# Minibinder variants against a Drosophila C-type lectin domain-containing protein

The target was a C-type lectin domain-containing protein from Drosophila, possibly a single domain of it.

Target sequence: MKSLGLGLLCSLLCTLAWAQELELQAEGIANQLQPLPIFYQTEDFAIATALKLNWFQAEAACASLGWTLVSLETQAKHNSVYNFMLKSGQLKSINEPVWTSGTNLANTNKWSWFTTGSAFKYRNFQNPPPNLYRCAGLHAVTGYWIPEDCGSRRHFVCEPRC

Starting binder: MLRAWLEEFIDSPALRREVRRSGSSALARIARAFREDDIDELGRFSFDELREFFRLAGEFNRSRR

Modelled complex:
């Protein structure tokens, strides 16, 4: 499943194929996007660039791939996800946070990665988070993590489950 | 769109069987909360309950291939 999107061919097909893009993805990856043909995807990450969802819906969309929202447990992992977004060419259209699996919904005093249950050790919040229930978004321009209302509709990044 | 896929999963026989097998009202209530877009209710479930719901959703998607 190493093939990157071979889907964008000639400009005429790209304009007509916006809703049909995914049949041109690598075979295994493109097939797993069947009901949601709007992901840009590599072996490591997928980003939904034409779809904004609340945090719960974003996790469900990742689950439809057999994947989950990304966990940014280390600086290296954070950098990999951010570089993935840069390489996707999507930052021009995304100037708001994208959803990660980070949240304090279980306890306002404890930020953890939903996917693994691990408490945050590495943190990249711009400001101290408020004492309110929130989900963590990765700001596509600044790279800071922003605690936002989990009901806000945002783009999101998925990764395979371990 | 995602909502259509989610509705198909929520109404699936597989989810209904699992709700009956487990005796868990949580799976049924999560499904209802998604159908109603009830963010506040979704935020009240434990992470284990939500993870189980999403695990079943992923299995459902794979079974459709």
């Amino acid at each position: 499943m190493k093939s990157l999107g071979l889907g964008l061919l000639c400009s005429l097909l790209c304009t007509l194929a916006w809703a049909q893009e995914l049949e041109l993805q690598a075979e295994g990856i493109a097939n797993q996007l069947q009901p949601l043909p709007i992901f840009y995807q590599t072996e490591d990450f997928a980003i939904a660039t034409a779809l904004k969802l609340n945090w719960f819906q974003a996790e469900a969309a990742c689950a439809s791939l057999g994947w989950t929202l990304v966990s940014l447990e280390t600086q290296a992992k954070h950098n990999s996800v951010y570089n993935f977004m840069l390489k996707s060419g999507q930052l021009k259209s995304i100037n708001e946070p994208v959803w990660t699996s980070g949240t304090n919904l279980a306890n306002t005093n404890k930020w953890s990665w939903f996917t693994t249950g691990s408490a945050f050790k590495y943190r990249n919040f711009q400001n101290p988070p408020p004492n309110l229930y929130r989900c963590a978004g990765l700001h596509a321009v600044t790279g800071y993590w922003i605690p936002e209302d989990c009901g806000s509709r945002r783009h999101f990044v998925c990764e395979p489950r371990c | 769109m995602l909502r259509a896929w989610l509705e198909e999963f929520i109404d699936s026989p597989a989810l209904r069987r699992e709700v009956r097998r487990s005796g868990s009202s949580a799976l049924a209530r999560i499904a209802r909360a998604f159908r109603e877009d009830d963010i506040d209710e979704l935020g009240r479930f434990s992470f284990d309950e939500l993870r189980e719901f999403f695990r079943l959703a992923g299995e459902f998607n794979r079974s459709r291939r």

No experiment stands behind these structures or binding outcomes; all are computed predictions.

## The binder's N-terminus and the patch around target F114

Round 1 paired L2A with F47I, and the predicted consequence was roughly preserved binding. Binder L2, in the N-terminal loop, had rested on target L53, Q57, A60 and A61, and F47, in helix 5, on target T103, L105, A106 and F114. The variant docked differently, with A2 against target R161 and I47 against target G151, so the tie said little about either original side chain. The starting design remained the running best.

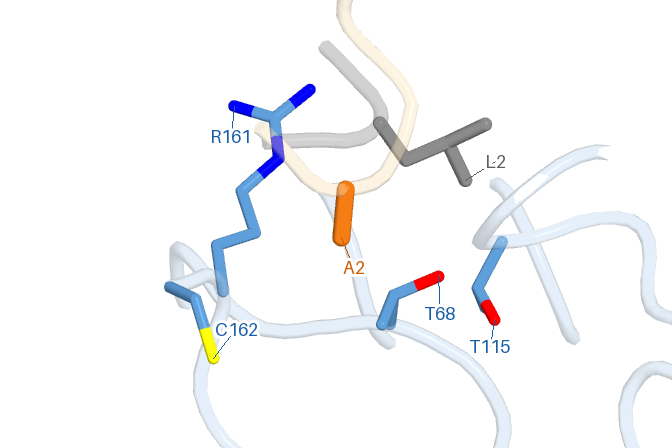
L2A near target T68, T115, R161 and C162, with the old binder laid onto the new pose (old side chain gray, new orange, target residues blue). Only one of the repeated predictions is pictured each time, with dashes for its possible hydrogen bonds; the description keeps to bonds found in a majority of the models.

Following L42F and F54Q in round 2, the binder was predicted to bind far more weakly. L42, in helix 4, had packed against target F56, and F54, in helix 5, against target E59, A60 and F114. The variant could not be placed reliably. Trading an interface ring for a polar amide probably sacrificed hydrophobic packing, though the two mutations could not be separated.

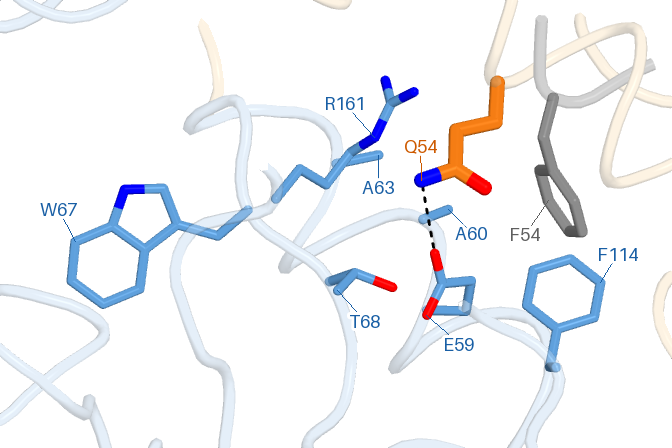
F54Q among target residues including E59, A60, A63 and F114.

In round 3, the E18A and F47R variant seemed, as modelled, to bind far more strongly than the running best. Position 18, in helix 2, had no lasting target contact before or after. R47 kept the packing on target F114, added G117, and hydrogen-bonded to the backbone of F114 and T115. Arginine suits such a loop, since its stem can lie along a ring while its tip donates to backbone carbonyls.

The pose shifted too: binder R3 gained target L51 and L53, and W5 gained target A61, while L2 left target L53, Q57 and A61. F47R was the likelier cause, although alanine could have helped helix 2 fold. Both mutations were carried forward.

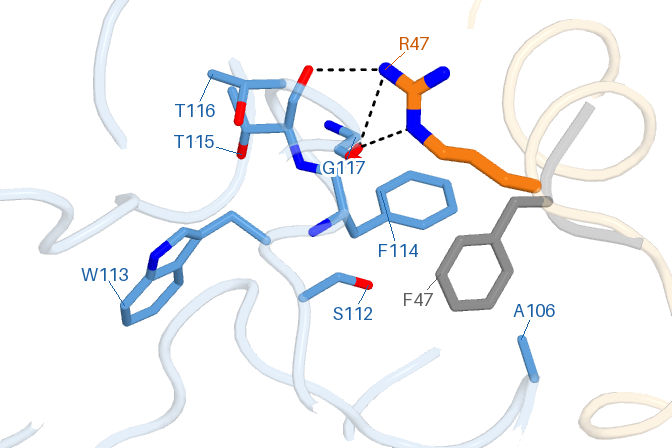
F47R beside target A106 and the stretch from S112 to G117.

After R3P and R20A in round 4, the binder was predicted to hold on far more tightly than the running best. R3 had touched target L51 and L53 but sat close to the like charge of target R153; P3 packed on target Q57 instead. Position 20, in helix 2, had no steady contact either way. Elsewhere, binder F54 reached target F56, R62 bonded to the backbone of target A63, and N61 gained target L36 while losing its bond to the S64 backbone. Relief of repulsion and a stiffer loop were plausible reasons, but neither mutation was tested alone. Both joined the running best.

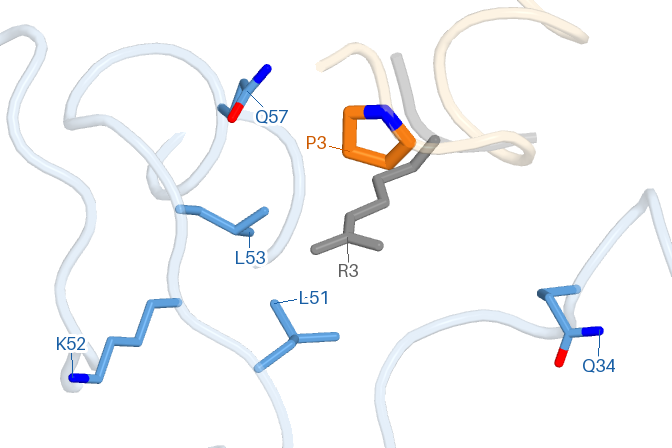
R3P near target Q34, L51, K52, L53 and Q57.

## The aromatic contacts around target F56 and F114

Round 5 made F34Y and R65V, and the computed consequence was weakened binding. In helix 3, Y34 kept the phenylalanine's packing on target F56 and Q57 and added a hydrogen bond to the F56 backbone. At the C-terminus, V65 gave up target L36. Binder N61 regained its bond to target S64, but binder D37 lost its bond to target N54, and P3 and F54 came off target Q57 and F56, respectively. The new hydrogen bonds apparently did not repay those losses.

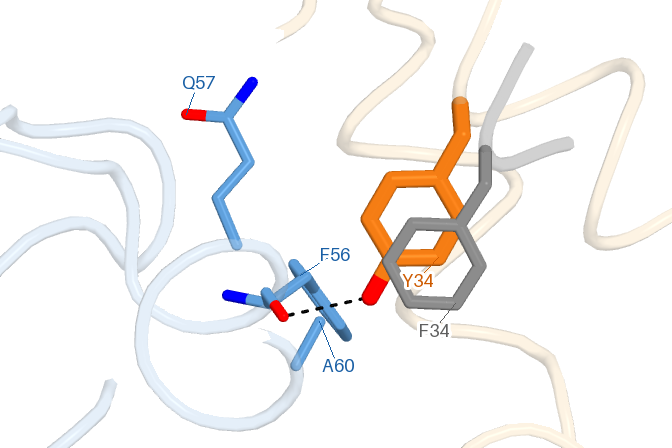
F34Y with target F56, Q57 and A60.

Following R47F and F54Y in round 6, predicted binding was far weaker, with no dependable pose. Restoring phenylalanine at 47 removed the donors that had engaged the backbone of target F114 and T115. Tyrosine at 54 added a hydroxyl to a ring lodged among target F56, E59, A60 and F114. Either could have been costly.

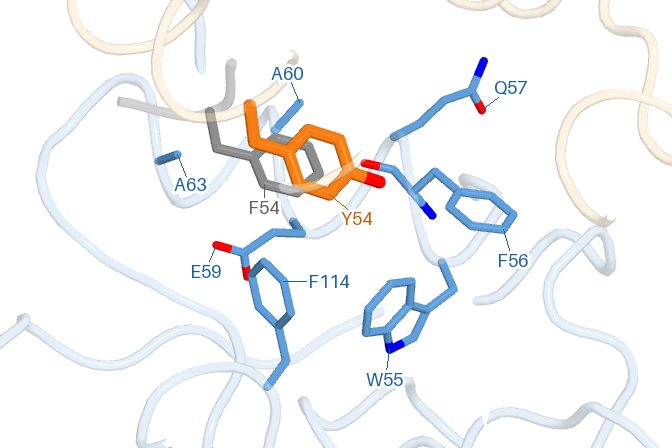
F54Y among target residues including F56, E59, A60 and F114.

Round 7's variant, F54Y with R65Q, appeared in the prediction to bind far less strongly than the running best. In a shifted pose, Y54 lay on target L105 and F114, having left F56, E59 and A60, and Q65 lost target L36. Binder I39 also parted from target N54, and R62 from target A63 and G66. The relocation suggested that the ring's original site tolerated a hydroxyl poorly, though R65Q may have contributed.

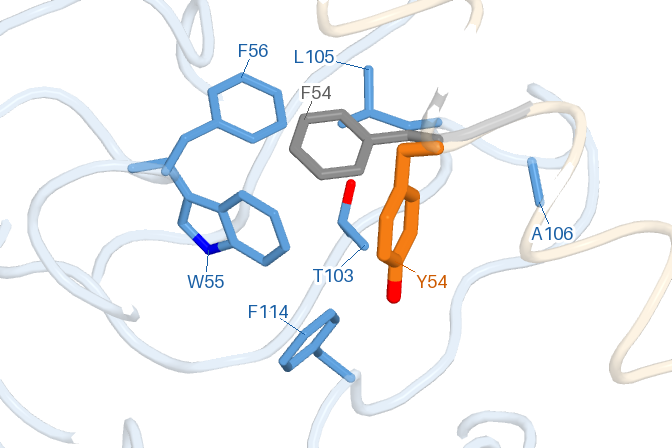
F54Y near target F56, L105 and F114, with the old binder laid onto the new pose.

After R47N and G58F in round 8, the modelled hold was far looser than the running best's, and no trustworthy pose emerged. Asparagine can donate hydrogen bonds but was probably too short to reach target F114 and T115 as arginine had. G58, in helix 5, had only grazed target A63 and S64, and there may have been no room for a ring.

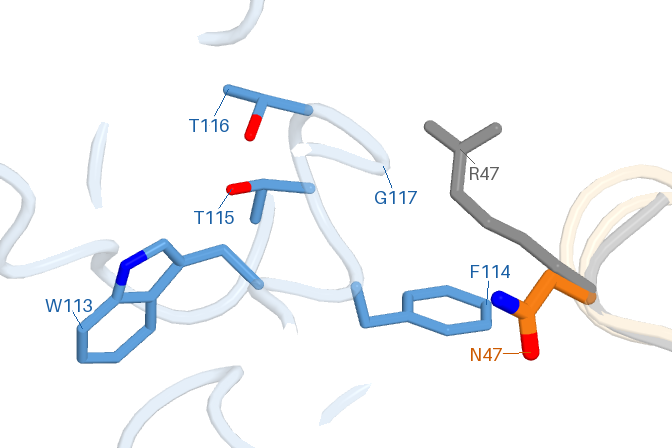
R47N beside target W113 to G117, with the variant laid onto the earlier design's pose.

Round 9 combined R51S with F54Y, and the predicted consequence was greatly weakened binding. Both original helix 5 residues had leaned on target F114, and the variant found no convincing placement. Serine lacks the long stem that arginine offers for packing. Still, F54Y had now fared badly with three different partners, which pointed toward the tyrosine without isolating it.

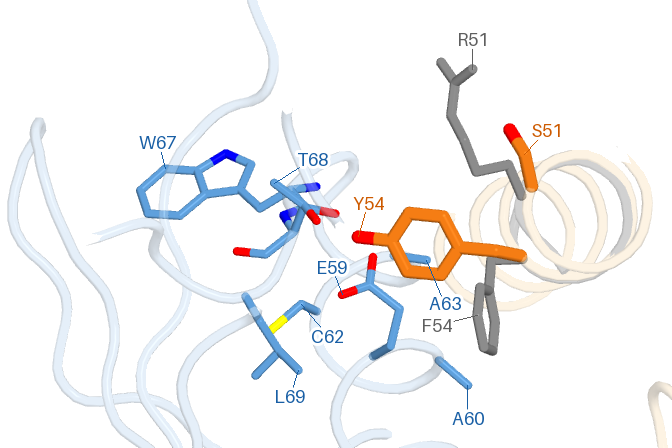
F54Y and R51S near target E59, A60, A63 and W67, with the variant laid onto the earlier design's pose.

## Binder helices 3 and 4 and their neighbours

Following I39L and R65Q in round 10, the binder was computed to bind far more weakly. I39, in helix 4, had fitted against target N54, F56, C150 and G151; leucine kept only F56 and G151. Q65 merely brushed target L36 and S64. Binder D37 lost its bond to target N54, and L50 its packing on target F56. Leucine and isoleucine are the same size, so any cost at 39 probably came from where the side chain branches.

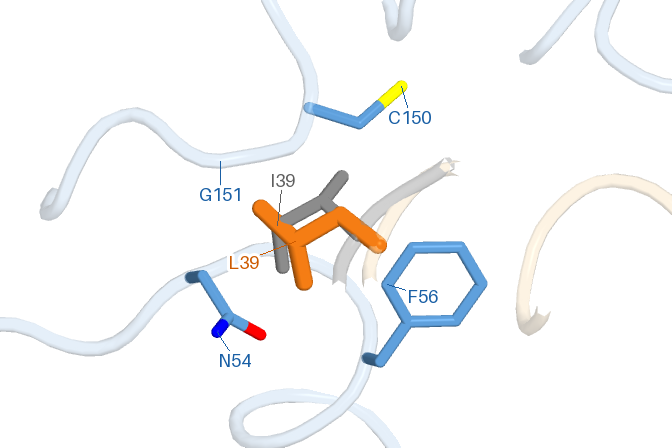
I39L with target N54, F56, C150 and G151.

In round 11, the L42F and G43W variant seemed by prediction to bind less strongly than the running best. F42 stayed on target F56. G43 had scarcely reached target F56 and L105, whereas tryptophan spread over L105, Y133 and C150. Yet binder D37 again lost its bond to target N54, and L50 left target F56. Extra bulk on helix 4 may have unsettled the neighbouring fit.

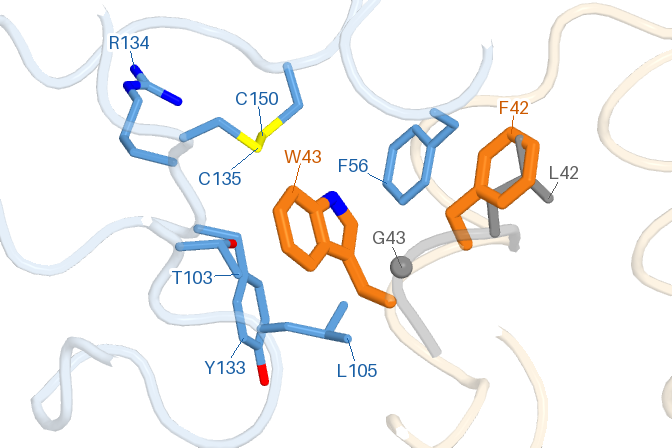
G43W and L42F near target F56, L105, Y133 and C150.

After F34V and R47K in round 12, the binder was expected to hold on far more loosely than the running best, and its pose was uncertain. Valine offers much less surface than the ring that had covered target F56 and Q57. Lysine keeps arginine's charge but lacks its flat array of donors. Charge alone may not have sufficed at 47, although F34V could also have explained the drop.

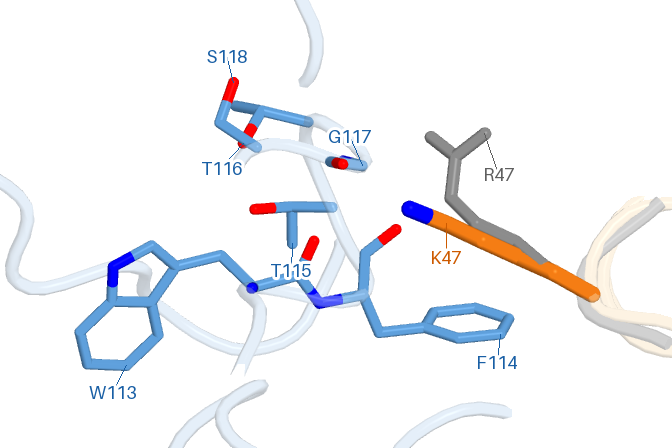
R47K beside target W113 to S118, with the variant laid onto the earlier design's pose.

Round 13 introduced L6E and G43K, with much weakened binding as the modelled consequence. L6, in helix 1, had packed on target A60; glutamate only skimmed Q57, A60 and A61. K43 lay against target F56 and L105 and formed a salt bridge with D149. The N-terminal contacts rearranged, with binder P3 moving from target Q57 to L53 and W5 exchanging target P37 for S64. Putting a charge beside the target's alanines plausibly cost more than a salt bridge could return.

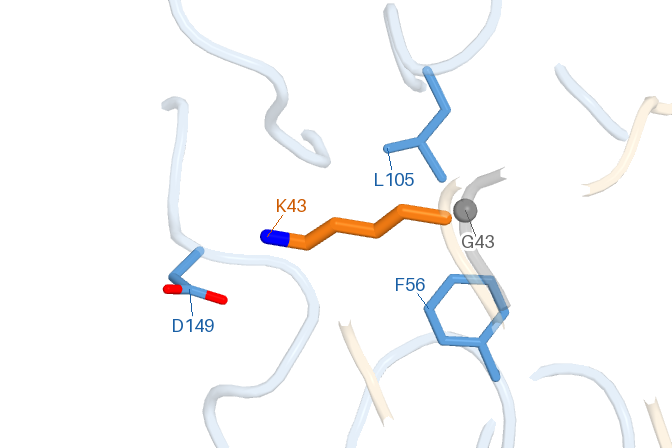
G43K with target F56, L105 and D149.

Following M1Q and F34T in round 14, predicted binding was much weaker. The backbone of M1 had bonded to target Q57 and R153; in the shifted pose, that of Q1 bonded to target R161. T34 made no steady contact, binder P3 left target Q57, and W5 left target L36 and P37. Together with round 12, this suggested that a small branched residue could not replace the ring at 34.

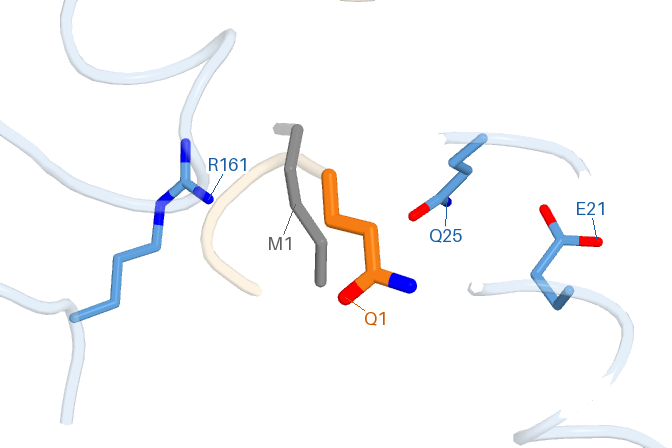
M1Q near target E21, Q25 and R161, with the old binder laid onto the new pose.

The D37E and I39L variant of round 15 appeared, as computed, to bind far less strongly than the running best. In the loop before helix 4, the longer E37 formed a salt bridge with target R153 in place of aspartate's hydrogen bond to N54. L39 again lost target N54 and C150, and binder L50 again lost target F56. The echo of round 10 suggested that a close fit around target N54 mattered more than a new charge pair.

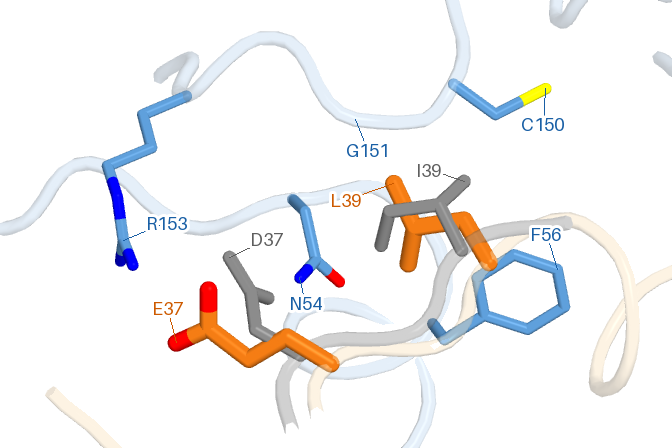
I39L and D37E with target N54, F56, C150, G151 and R153.

## The target's F114 loop and the binder's first residues

After R21A and R47H in round 16, the binder was predicted to hold on more loosely than the running best. Position 21, in helix 2, had no stable contact in either form. H47 still touched target F114 but lost G117 and the backbone bonds, probably for want of reach. Binder R51 picked up a bond to the backbone of target F114, while farther along helix 5, N61 lost target L36 and R62 lost target A63 and G66.

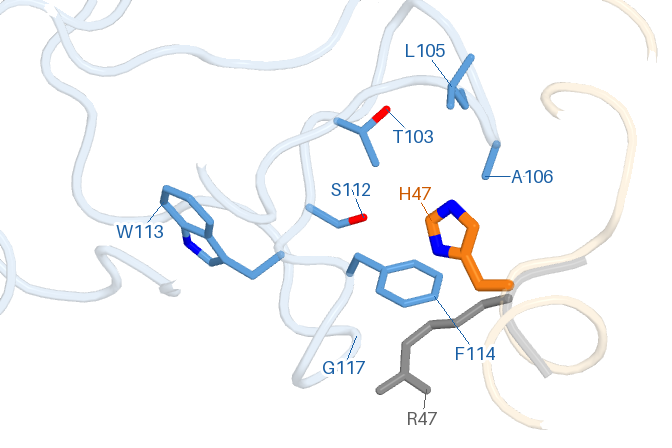
R47H among target residues including L105, A106, F114 and G117.

Round 17 brought M1G and R47L, and the computed consequence was sharply weakened binding. G1 lost the backbone bonds to target Q57 and R153 and hardly met Q57. L47 packed on target A106 and F114, but its side chain cannot form hydrogen bonds. Binder R51 again bonded to target F114, without rescuing the design. Hydrophobic contact at 47 seemed insufficient, and a more flexible N-terminus may have added to the loss.

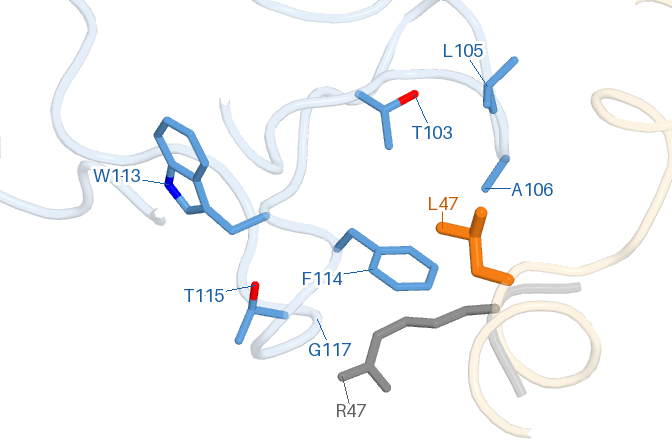
R47L among target residues including A106, F114, T115 and G117.

Following M1Y and W5L in round 18, the modelled binder bound more weakly. W5, in helix 1, had spanned target L36, P37, A60 and A61. Neither L5 nor Y1 kept a steady contact, and the pose shifted, taking binder F54 off target F56. Leucine was probably too small to bridge the target's loop and helix as the indole had, though the lost backbone bonds at position 1 could also have mattered.

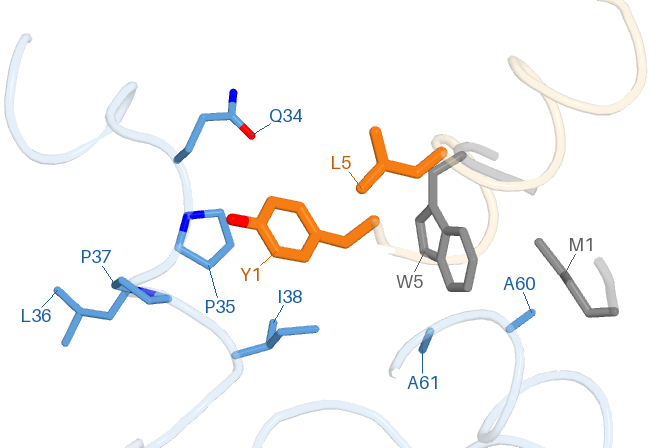
W5L and M1Y near target L36, P37, A60 and A61.

In round 19, the P3A and R47Y variant seemed, in the prediction, to bind less strongly than the running best. A3 lost target Q57. In a shifted pose, Y47 packed on target T103, A106 and F114 and bonded to the backbone of L105 and A106 instead of F114 and T115. Binder L50 left target F56, and R62 left target A63 and G66. Which stretch of backbone position 47 engaged may have mattered, as may the loss of proline.

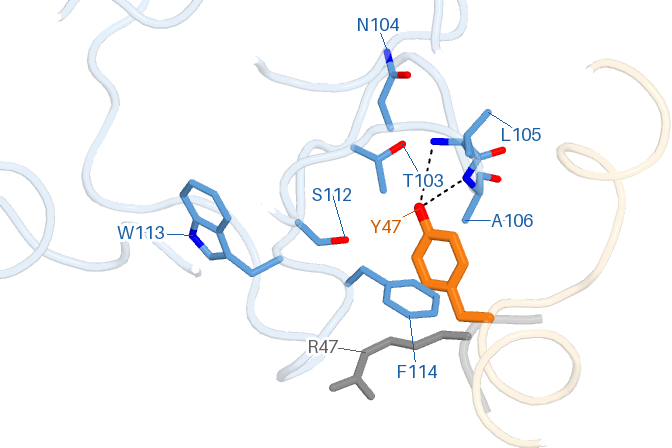
R47Y among target residues including T103, L105, A106 and F114.

## The interface as a whole

The best design overall came from round 4. It carried R3P, E18A, R20A and F47R, and was predicted to bind far more strongly than the start, with a confidently modelled interface.

Final binder: MLPAWLEEFIDSPALRRAVARSGSSALARIARAFREDDIDELGRFSRDELREFFRLAGEFNRSRR

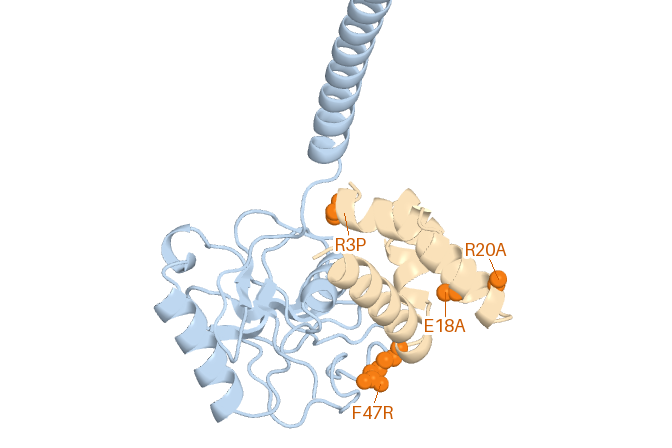
The final complex, with the target pale blue, the binder pale orange and the side chains that differ from the start as orange spheres.

The predictions favored a close hydrophobic fit over target F56 and F114, supplied by binder F34, I39, L42, L50, R51 and F54, with W5 and L6 covering target A60. Around that core they favored arginine at 47, bonded to the backbone of target F114 and T115, and the short D37, bonded to target N54. At the edges, they favored an uncharged proline at 3 and the M1 backbone against target Q57, with binder N61, R62 and R65 lying along target L36 and the region of S64.

They disfavored designs with polar groups at 54, a hydroxyl or a small side chain at 34, leucine at 39, a smaller residue at 5, a charge at 6, or added bulk at 42, 43 and 58. Because mutations always came in pairs, each of these preferences remains an inference. New hydrogen bonds and salt bridges repeatedly failed to improve predicted binding when they came with the loss of the existing fit around target N54, F56 and A60.